Student: The target is a DUF2020 domain-containing protein from Pseudonocardiales, possibly just one domain of it. Its site is mostly helical, with charged residues surrounding small hydrophobic ones.

Target sequence: MRSFVFAAAVSFGVLAGCSSPEAPAPPPVPAPPPSPVAPVAPAAPEPAADGKCPYLEETAVERANGQRVSKVRLSAEPPPTCFFYALNGKPQLTVRPYAGDPAVAKAVVDQAAPIATSNPADQPPGWQGGMQTTGEGAVYAVAKGGNAVVVTTNQGQTVKAREVAKQAIASLGW

Starting binder, a 68-residue minibinder: NQALFEKYREDLIGLAFLIESDEDFLDSARALLQENGVPPEQREELARLFLEEARKYREEEERRKREQ

In silico complex, binder last:
Amino acid sequence: MRSFVFAAAVSFGVLAGCSSPEAPAPPPVPAPPPSPVAPVAPAAPEPAADGKCPYLEETAVERANGQRVSKVRLSAEPPPTCFFYALNGKPQLTVRPYAGDPAVAKAVVDQAAPIATSNPADQPPGWQGGMQTTGEGAVYAVAKGGNAVVVTTNQGQTVKAREVAKQAIASLGW
Amino acid sequence: NQALFEKYREDLIGLAFLIESDEDFLDSARALLQENGVPPEQREELARLFLEEARKYREEEERRKREQ
């Protein structure tokens, strides 16, 4: 369509209102508040030394996981993460305790068993968390207050990890 | 049901040595079978059969310990 040329009918002084103070600009939209800093789970401990798991017998792991334990390694900080190895030299089951801040305990659980991909875990009584199977095995992760236990097994059933977690919790006195 | 019994026998006998309570053992047996897709009716039947088998193994293990 043809452009309509407006005659410059700007009356002298009448459109000074067009330069009226820009109405107080609506206050700038406040930046959204920074997201609350979610507690970050501490890095998973690594094996540091050969040793005996102070809260879990090798035979209990063998019975729950259905595999012989060839070696046990411990992380450095008490209570240690206990790493139980299969005859092929690979980890068969790992138990990670945490004791400290309740928010961090929850973060440890949620990292190990993400809510989006996990089923609810509620054993032993009073503990809450998640459990899932993965392509590499299964996880059972629970917390109560500032305490958490994460069990990872190379076996495809979460119930095996659950029973180890229950043993560890009982032995730790948690 | 016989094939499923043999398939899970070793796993459930291991758990039987770990779990002292019959009720807790039945719960774990049902959970393991459910995780492996066993239907509810077969699951209940198998869990009871495994409890009976577990009791035999616990009694035999106790007998062996007394003889040592």
């Amino acid at each position: 369509m043809r452009s309509f040329v407006f005659a410059a009918a700007v009356s002298f002084g009448v459109l000074a209102g067009c330069s009226s103070p820009e109405a107080p600009a609506p206050p700038p939209v406040p930046a959204p508040p920074p997201s609350p800093v979610a507690p970050v789970a501490p890095a998973a401990p690594e094996p540091a030394a050969d040793g005996k798991c102070p809260y879990l017998e090798e035979t209990a792991v063998e019975r729950a996981n259905g595999q012989r334990v060839s070696k046990v390694r411990l992380s450095a900080e008490p209570p240690p993460t206990c790493f139980f190895y299969a005859l092929n030299g690979k980890p068969q089951l790992t138990v990670r305790p945490y004791a400290g801040d309740p928010a961090v305990a929850k973060a440890v659980v949620d990292q190990a068993a993400p809510i989006a991909t996990s089923n609810p875990a509620d054993q032993p009584p009073g503990w809450q968390g998640g459990m899932q199977t993965t392509g590499e095995g299964a996880v059972y992760a629970v917390a109560k207050g500032g305490n958490a236990v994460v069990v990872t097994t190379n076996q495809g059933q979460t119930v095996k990890a659950r029973e180890v977690a229950k043993q560890a919790i009982a032995s730790l006195g948690w | 049901n016989q094939a499923l019994f043999e398939k899970y026998r070793e796993d459930l006998i291991g758990l039987a040595f770990l779990i002292e309570s019959d009720e807790d053992f039945l719960d774990s047996a049902r959970a393991l079978l459910q995780e492996n897709g066993v239907p509810p009716e077969q699951r209940e039947e198998l869990a009871r059969l495994f409890l009976e088998e577990a009791r035999k193994y616990r009694e035999e293990e106790e007998r062996r310990k007394r003889e040592q």

Tutor: All structures and binding outcomes here are computed, not measured. The binder's first helix lies against target A60, R63, A64, K160, E163 and Q167, while its second meets Q157, T158, V159, R162 and E163. Each variant is built on the running best and compared with it.

Student: After D11G+S28G, does the binder attach better?

Tutor: No, it is predicted to attach far less well. Binder D11 loses its salt bridge to target K160, binder S28 loses its hydrogen bonds to R162 and E163, and the pose shifts. Glycine also tends to destabilize helices, but neither change can be blamed alone.

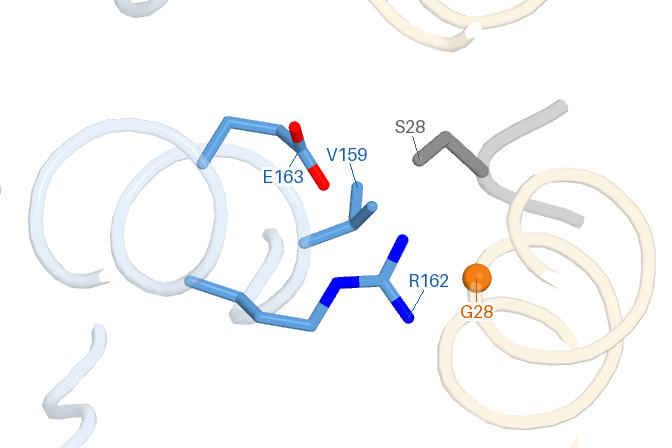
S28G beside target V159, R162 and E163, with the old side chain gray, the new one orange and target residues blue. Throughout, dashed lines are the polar contacts of just the one model drawn; a bond that most other predictions lack is treated as absent in the text.

Student: Would D11A+L15P tighten or loosen the grip?

Tutor: Loosen it greatly, the prediction says, leaving no reliable pose. Alanine cannot pair with target K160, and proline may kink the first helix where L15 rests on target E163.

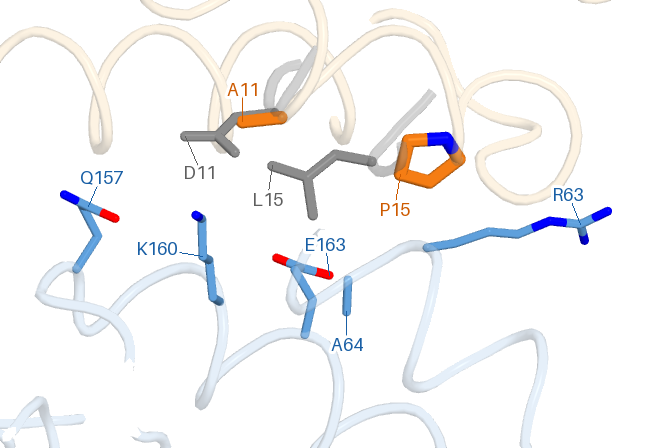
D11A+L15P laid onto the earlier pose, near target R63, A64, K160 and E163.

Student: Is S28R better, worse or equivalent?

Tutor: A far worse predicted binder, with no trustworthy placement. Serine fits against target R162 and E163, so arginine is probably too long, and R162 may repel it.

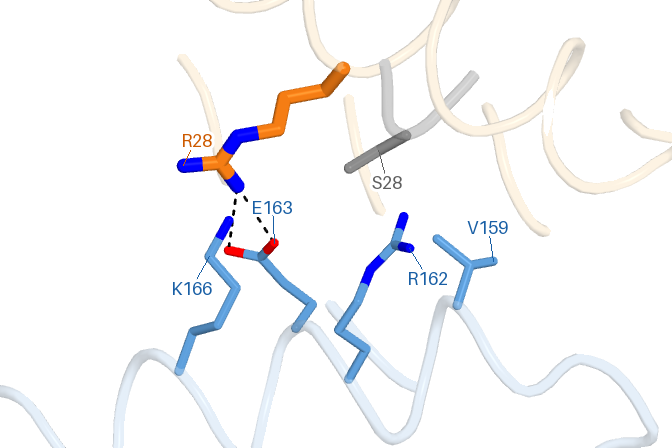
S28R with target V159, R162, E163 and K166.

Student: Does L15K+I19S hurt binding?

Tutor: Yes, predicted binding suffers badly, and the pose becomes uncertain. Both original residues lean on target E163. Lysine could in principle pair with that glutamate, but the result suggests hydrophobic cover matters more here.

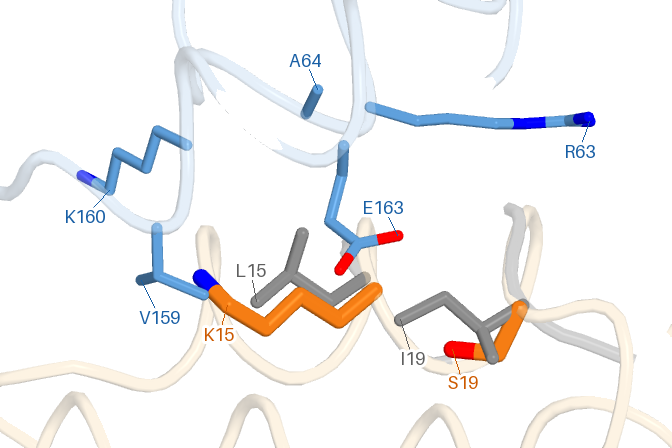
L15K+I19S overlaid on the earlier pose, with target A64, V159, K160 and E163.

Student: Does the binder attach better with L32I?

Tutor: No, far less well in the prediction, which finds no convincing pose. Binder L32 nestles against target V159. Isoleucine is equally hydrophobic but branches nearer the backbone, so shape or helix preference may be responsible.

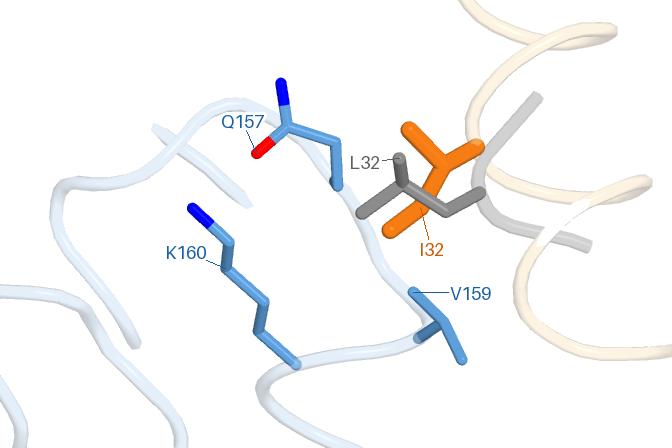
L32I next to target Q157, V159 and K160.

Student: Would L18S tighten or loosen the hold?

Tutor: Loosen it sharply, as modelled. Leucine covers target A60, A64 and Q167, whereas serine rests only on E163, and binder S28 loses its hydrogen bond to E163. The target's alanines probably need a large nonpolar partner.

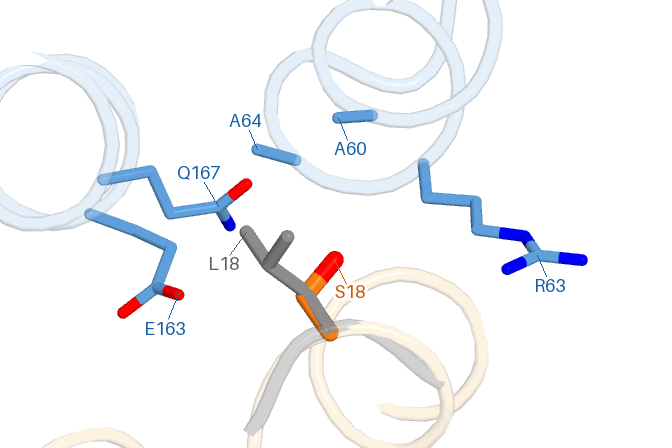
L18S among target A60, R63, A64, E163 and Q167.

Student: How does E35L+N36Q compare?

Tutor: It is a far worse binder by prediction, without a dependable pose. Binder E35 hydrogen-bonds to the target backbone at T158 and V159, and to the T158 side chain, which leucine cannot do. N36 only grazes target Q157, making E35L the likelier culprit, though it is not isolated.

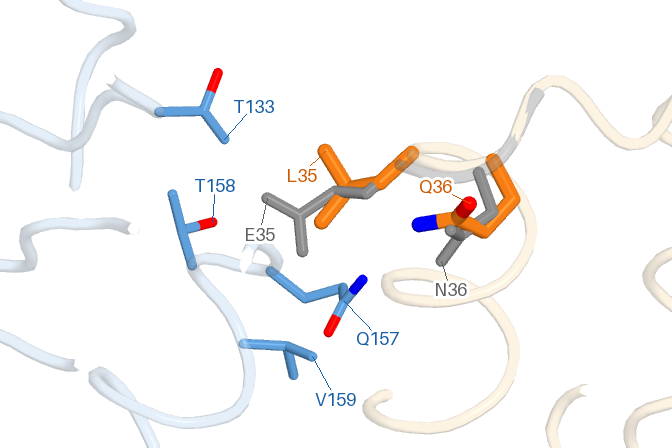
E35L+N36Q set on the earlier pose, beside target Q157, T158 and V159.

Student: Does L32R hurt?

Tutor: Yes, expected binding drops steeply, and no clear pose emerges. Arginine brings charge to the contact with target V159, near the positive K160. Together with L32I, this suggests a need for both leucine's shape and its nonpolar character.

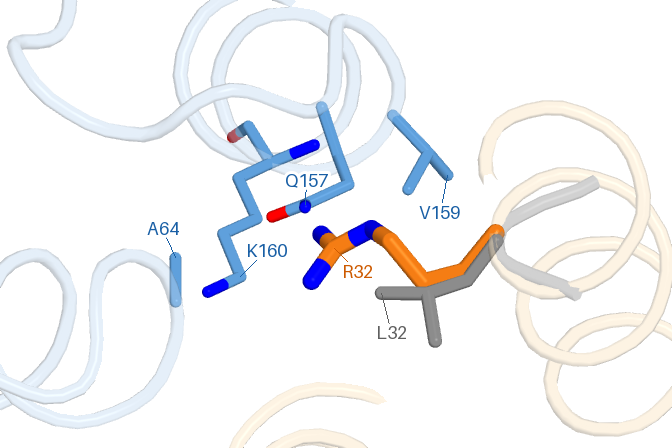
L32R superimposed on the earlier pose, with target A64, Q157, V159 and K160.

Student: After S28A, does the binder attach better?

Tutor: Yes, it is predicted to attach better, and S28A becomes the running best. Alanine gives up serine's hydrogen bonds and just brushes target V159, R162 and E163, while binder D27 gains a hydrogen bond to target Q123. A small side chain that favors a helix, unlike glycine, may count for more than serine's bonds.

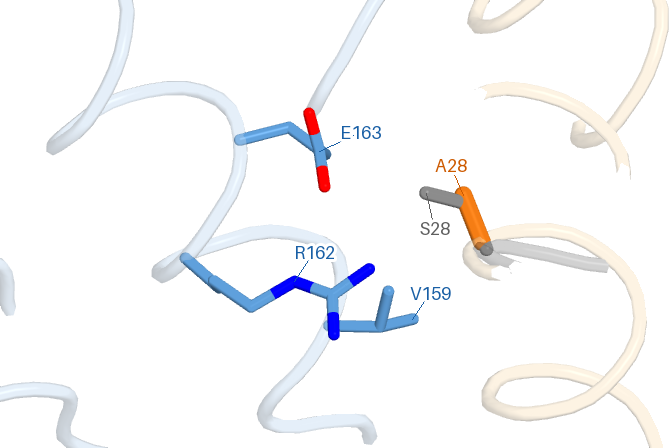
S28A facing target V159, R162 and E163.

Student: Would A28E+E35K tighten or loosen the grip?

Tutor: Loosen it drastically in the model, with no credible pose. Glutamate may crowd position 28 and repel target E163, while lysine cannot accept the hydrogen bonds E35 takes from T158 and V159. Either could be enough.

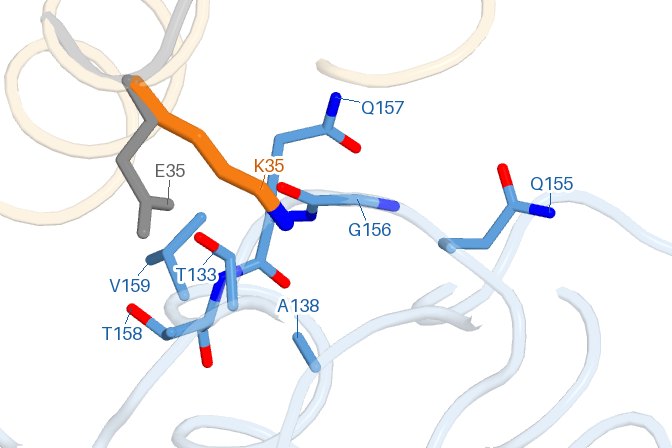
E35K placed on the earlier pose, near target T133, Q157, T158 and V159.

Student: Is L18N+I19H better, worse or equivalent?

Tutor: Far worse, as computed, and the placement is unreliable. In the running best, L18 lies against target A60, A64, E163 and Q167, and I19 against E163. More polar replacements probably cover that surface poorly, echoing L18S.

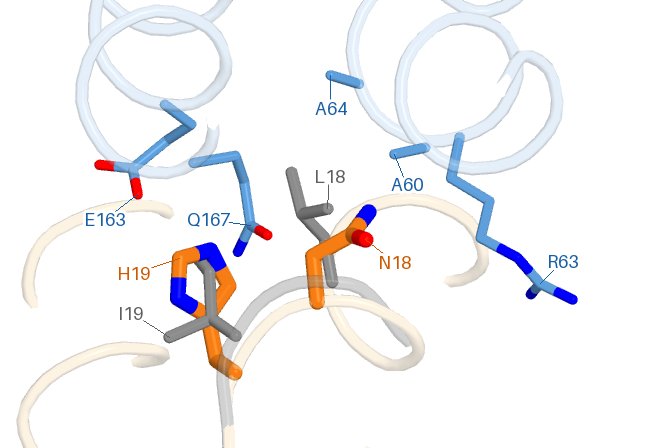
L18N+I19H laid over the earlier pose, with target A60, A64, E163 and Q167.

Student: Does I19V hurt binding?

Tutor: Yes, it plainly lowers predicted binding. In the binder's loop, the shorter valine hardly reaches target E163. Binder D27 also loses its bond to Q123 and sits close to the like charge of E163.

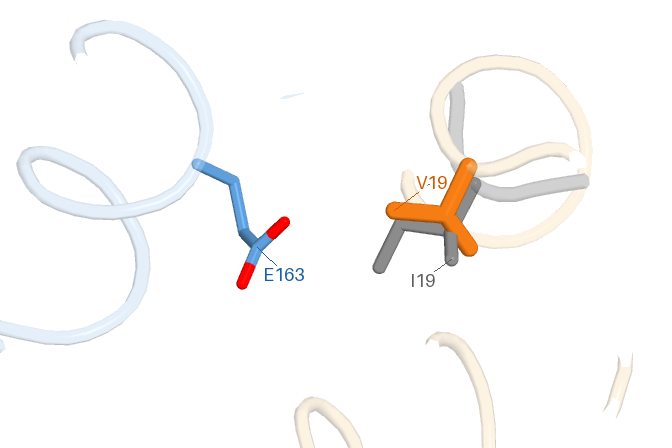
I19V beside target E163.

Student: Does the binder attach better after E20K+Q34R?

Tutor: Yes, the prediction improves, and both changes join the running best. Neither position has a lasting target contact before or after, so contacts do not explain it. The added positive charge might matter, but that is conjecture.

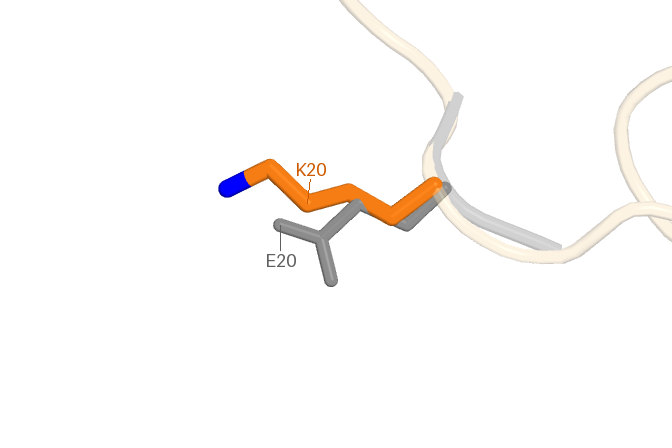
E20K, with no target residue close enough to draw.

Student: Would A16I+I19V tighten or loosen the hold?

Tutor: Loosen it, according to the prediction. Binder position 16 makes no stable target contact either way. Valine again only skims target E163, and binder D27 loses its bond to Q123.

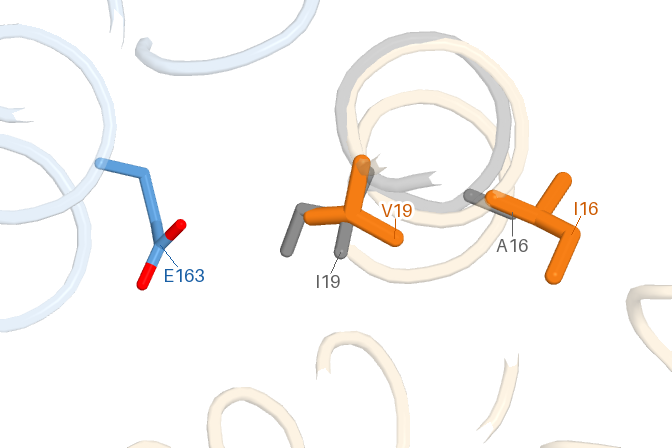
A16I+I19V with target E163.

Student: And I19V alone on the present running best: better, worse or equivalent?

Tutor: A worse predicted binder. Here valine does stay against target E163, so a lost contact cannot be the whole explanation. Isoleucine's extra carbon may simply give a fuller fit or a steadier loop.

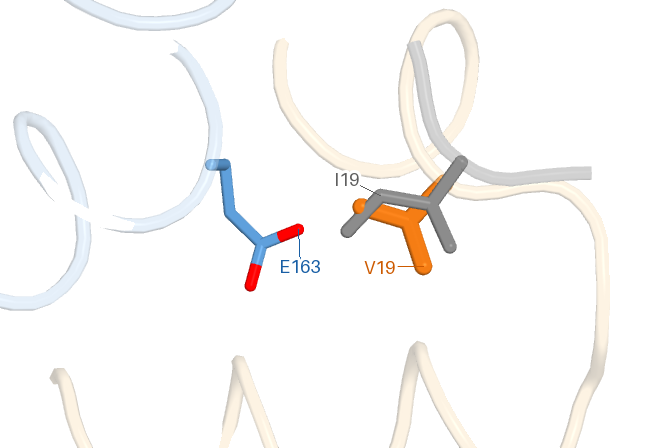
I19V and target E163.

Student: Does F5Y hurt?

Tutor: No, predicted binding is essentially unchanged, and the running best stays. Neither ring engages the target from this spot in the first helix, so the added hydroxyl apparently gains nothing.

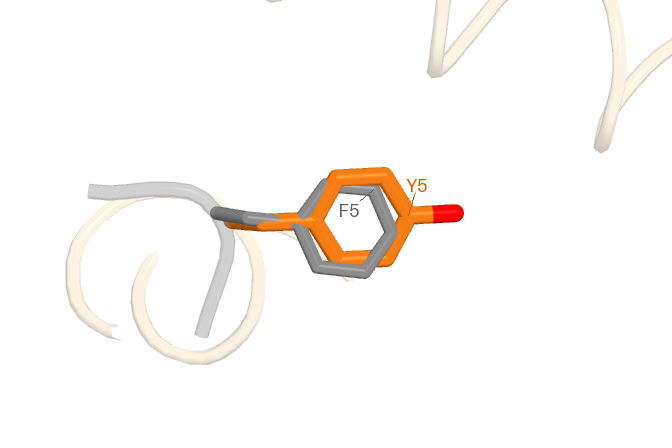
F5Y, with no target residue near enough to show.

Student: After I13M+A31M, does the binder attach better?

Tutor: Yes, it is modelled to attach better, and both changes are kept. Binder A31 touches only target V159, whereas the long, flexible methionine also reaches M131, T158 and R162. Binder L15 gains contact with V159, and F17 with T59 and A60, though the D27 bond to Q123 and an L32 contact with Q157 disappear. Position 13 stays off the interface, so A31M is the likelier cause, but no variant separates them.

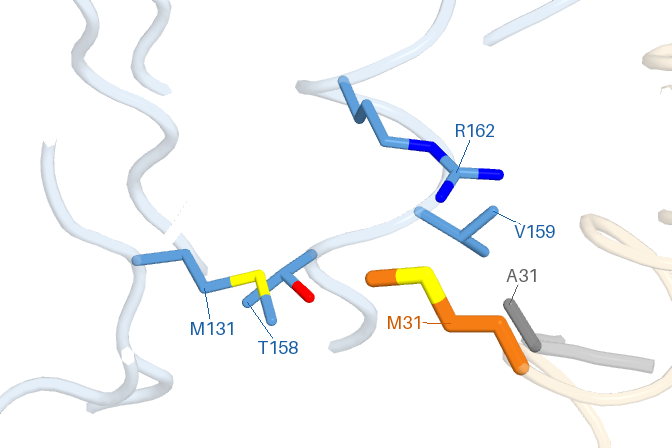
A31M against target M131, T158, V159 and R162.

Student: Would F5Y+P39S tighten or loosen the grip?

Tutor: Neither, likely, since the prediction is about the same. Binder position 5 and loop position 39 have no persistent target contact before or after, and the changes are not kept.

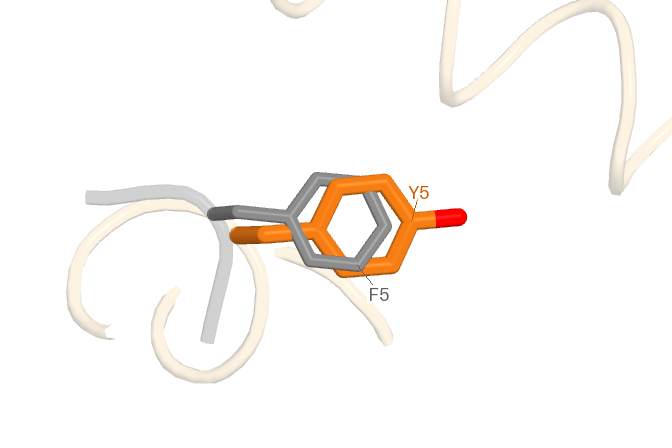
F5Y, with no target residue within drawing range.

Student: Which design is best overall?

Tutor: The one carrying I13M+E20K+S28A+A31M+Q34R. It is predicted to bind far better than the start, with a confidently modelled interface.

Final sequence: NQALFEKYREDLMGLAFLIKSDEDFLDAARMLLRENGVPPEQREELARLFLEEARKYREEEERRKREQ

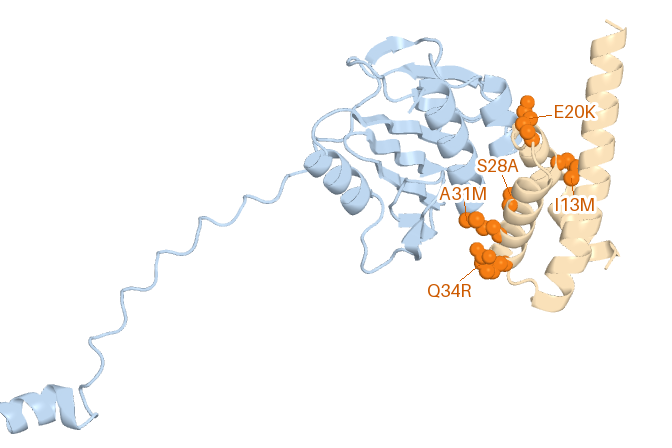
The whole final complex, with the target pale blue, the binder pale orange and side chains that differ from the start as orange spheres.

Student: What does this target want from a binder?

Tutor: The predictions favor hydrophobic side chains across the site's center. Binder L15, F17 and L18 cover the patch around target A60 and A64, I19 rests on E163, and L32 meets V159. A longer nonpolar residue at 31 appears useful for reaching target M131, while position 28 does best with alanine.

Around them, the favored design keeps polar anchors: binder E35 on the target backbone at T158 and V159, salt bridges from D11 to K160 and D27 to R162, and a hydrogen bond from Y57 to R63. None of these is tested alone.

The predictions argue against long charged residues at 28, polar ones at 18, and probably glycine or proline in the contacting helices. Even conservative swaps, such as valine at 19 or isoleucine at 32, are best avoided.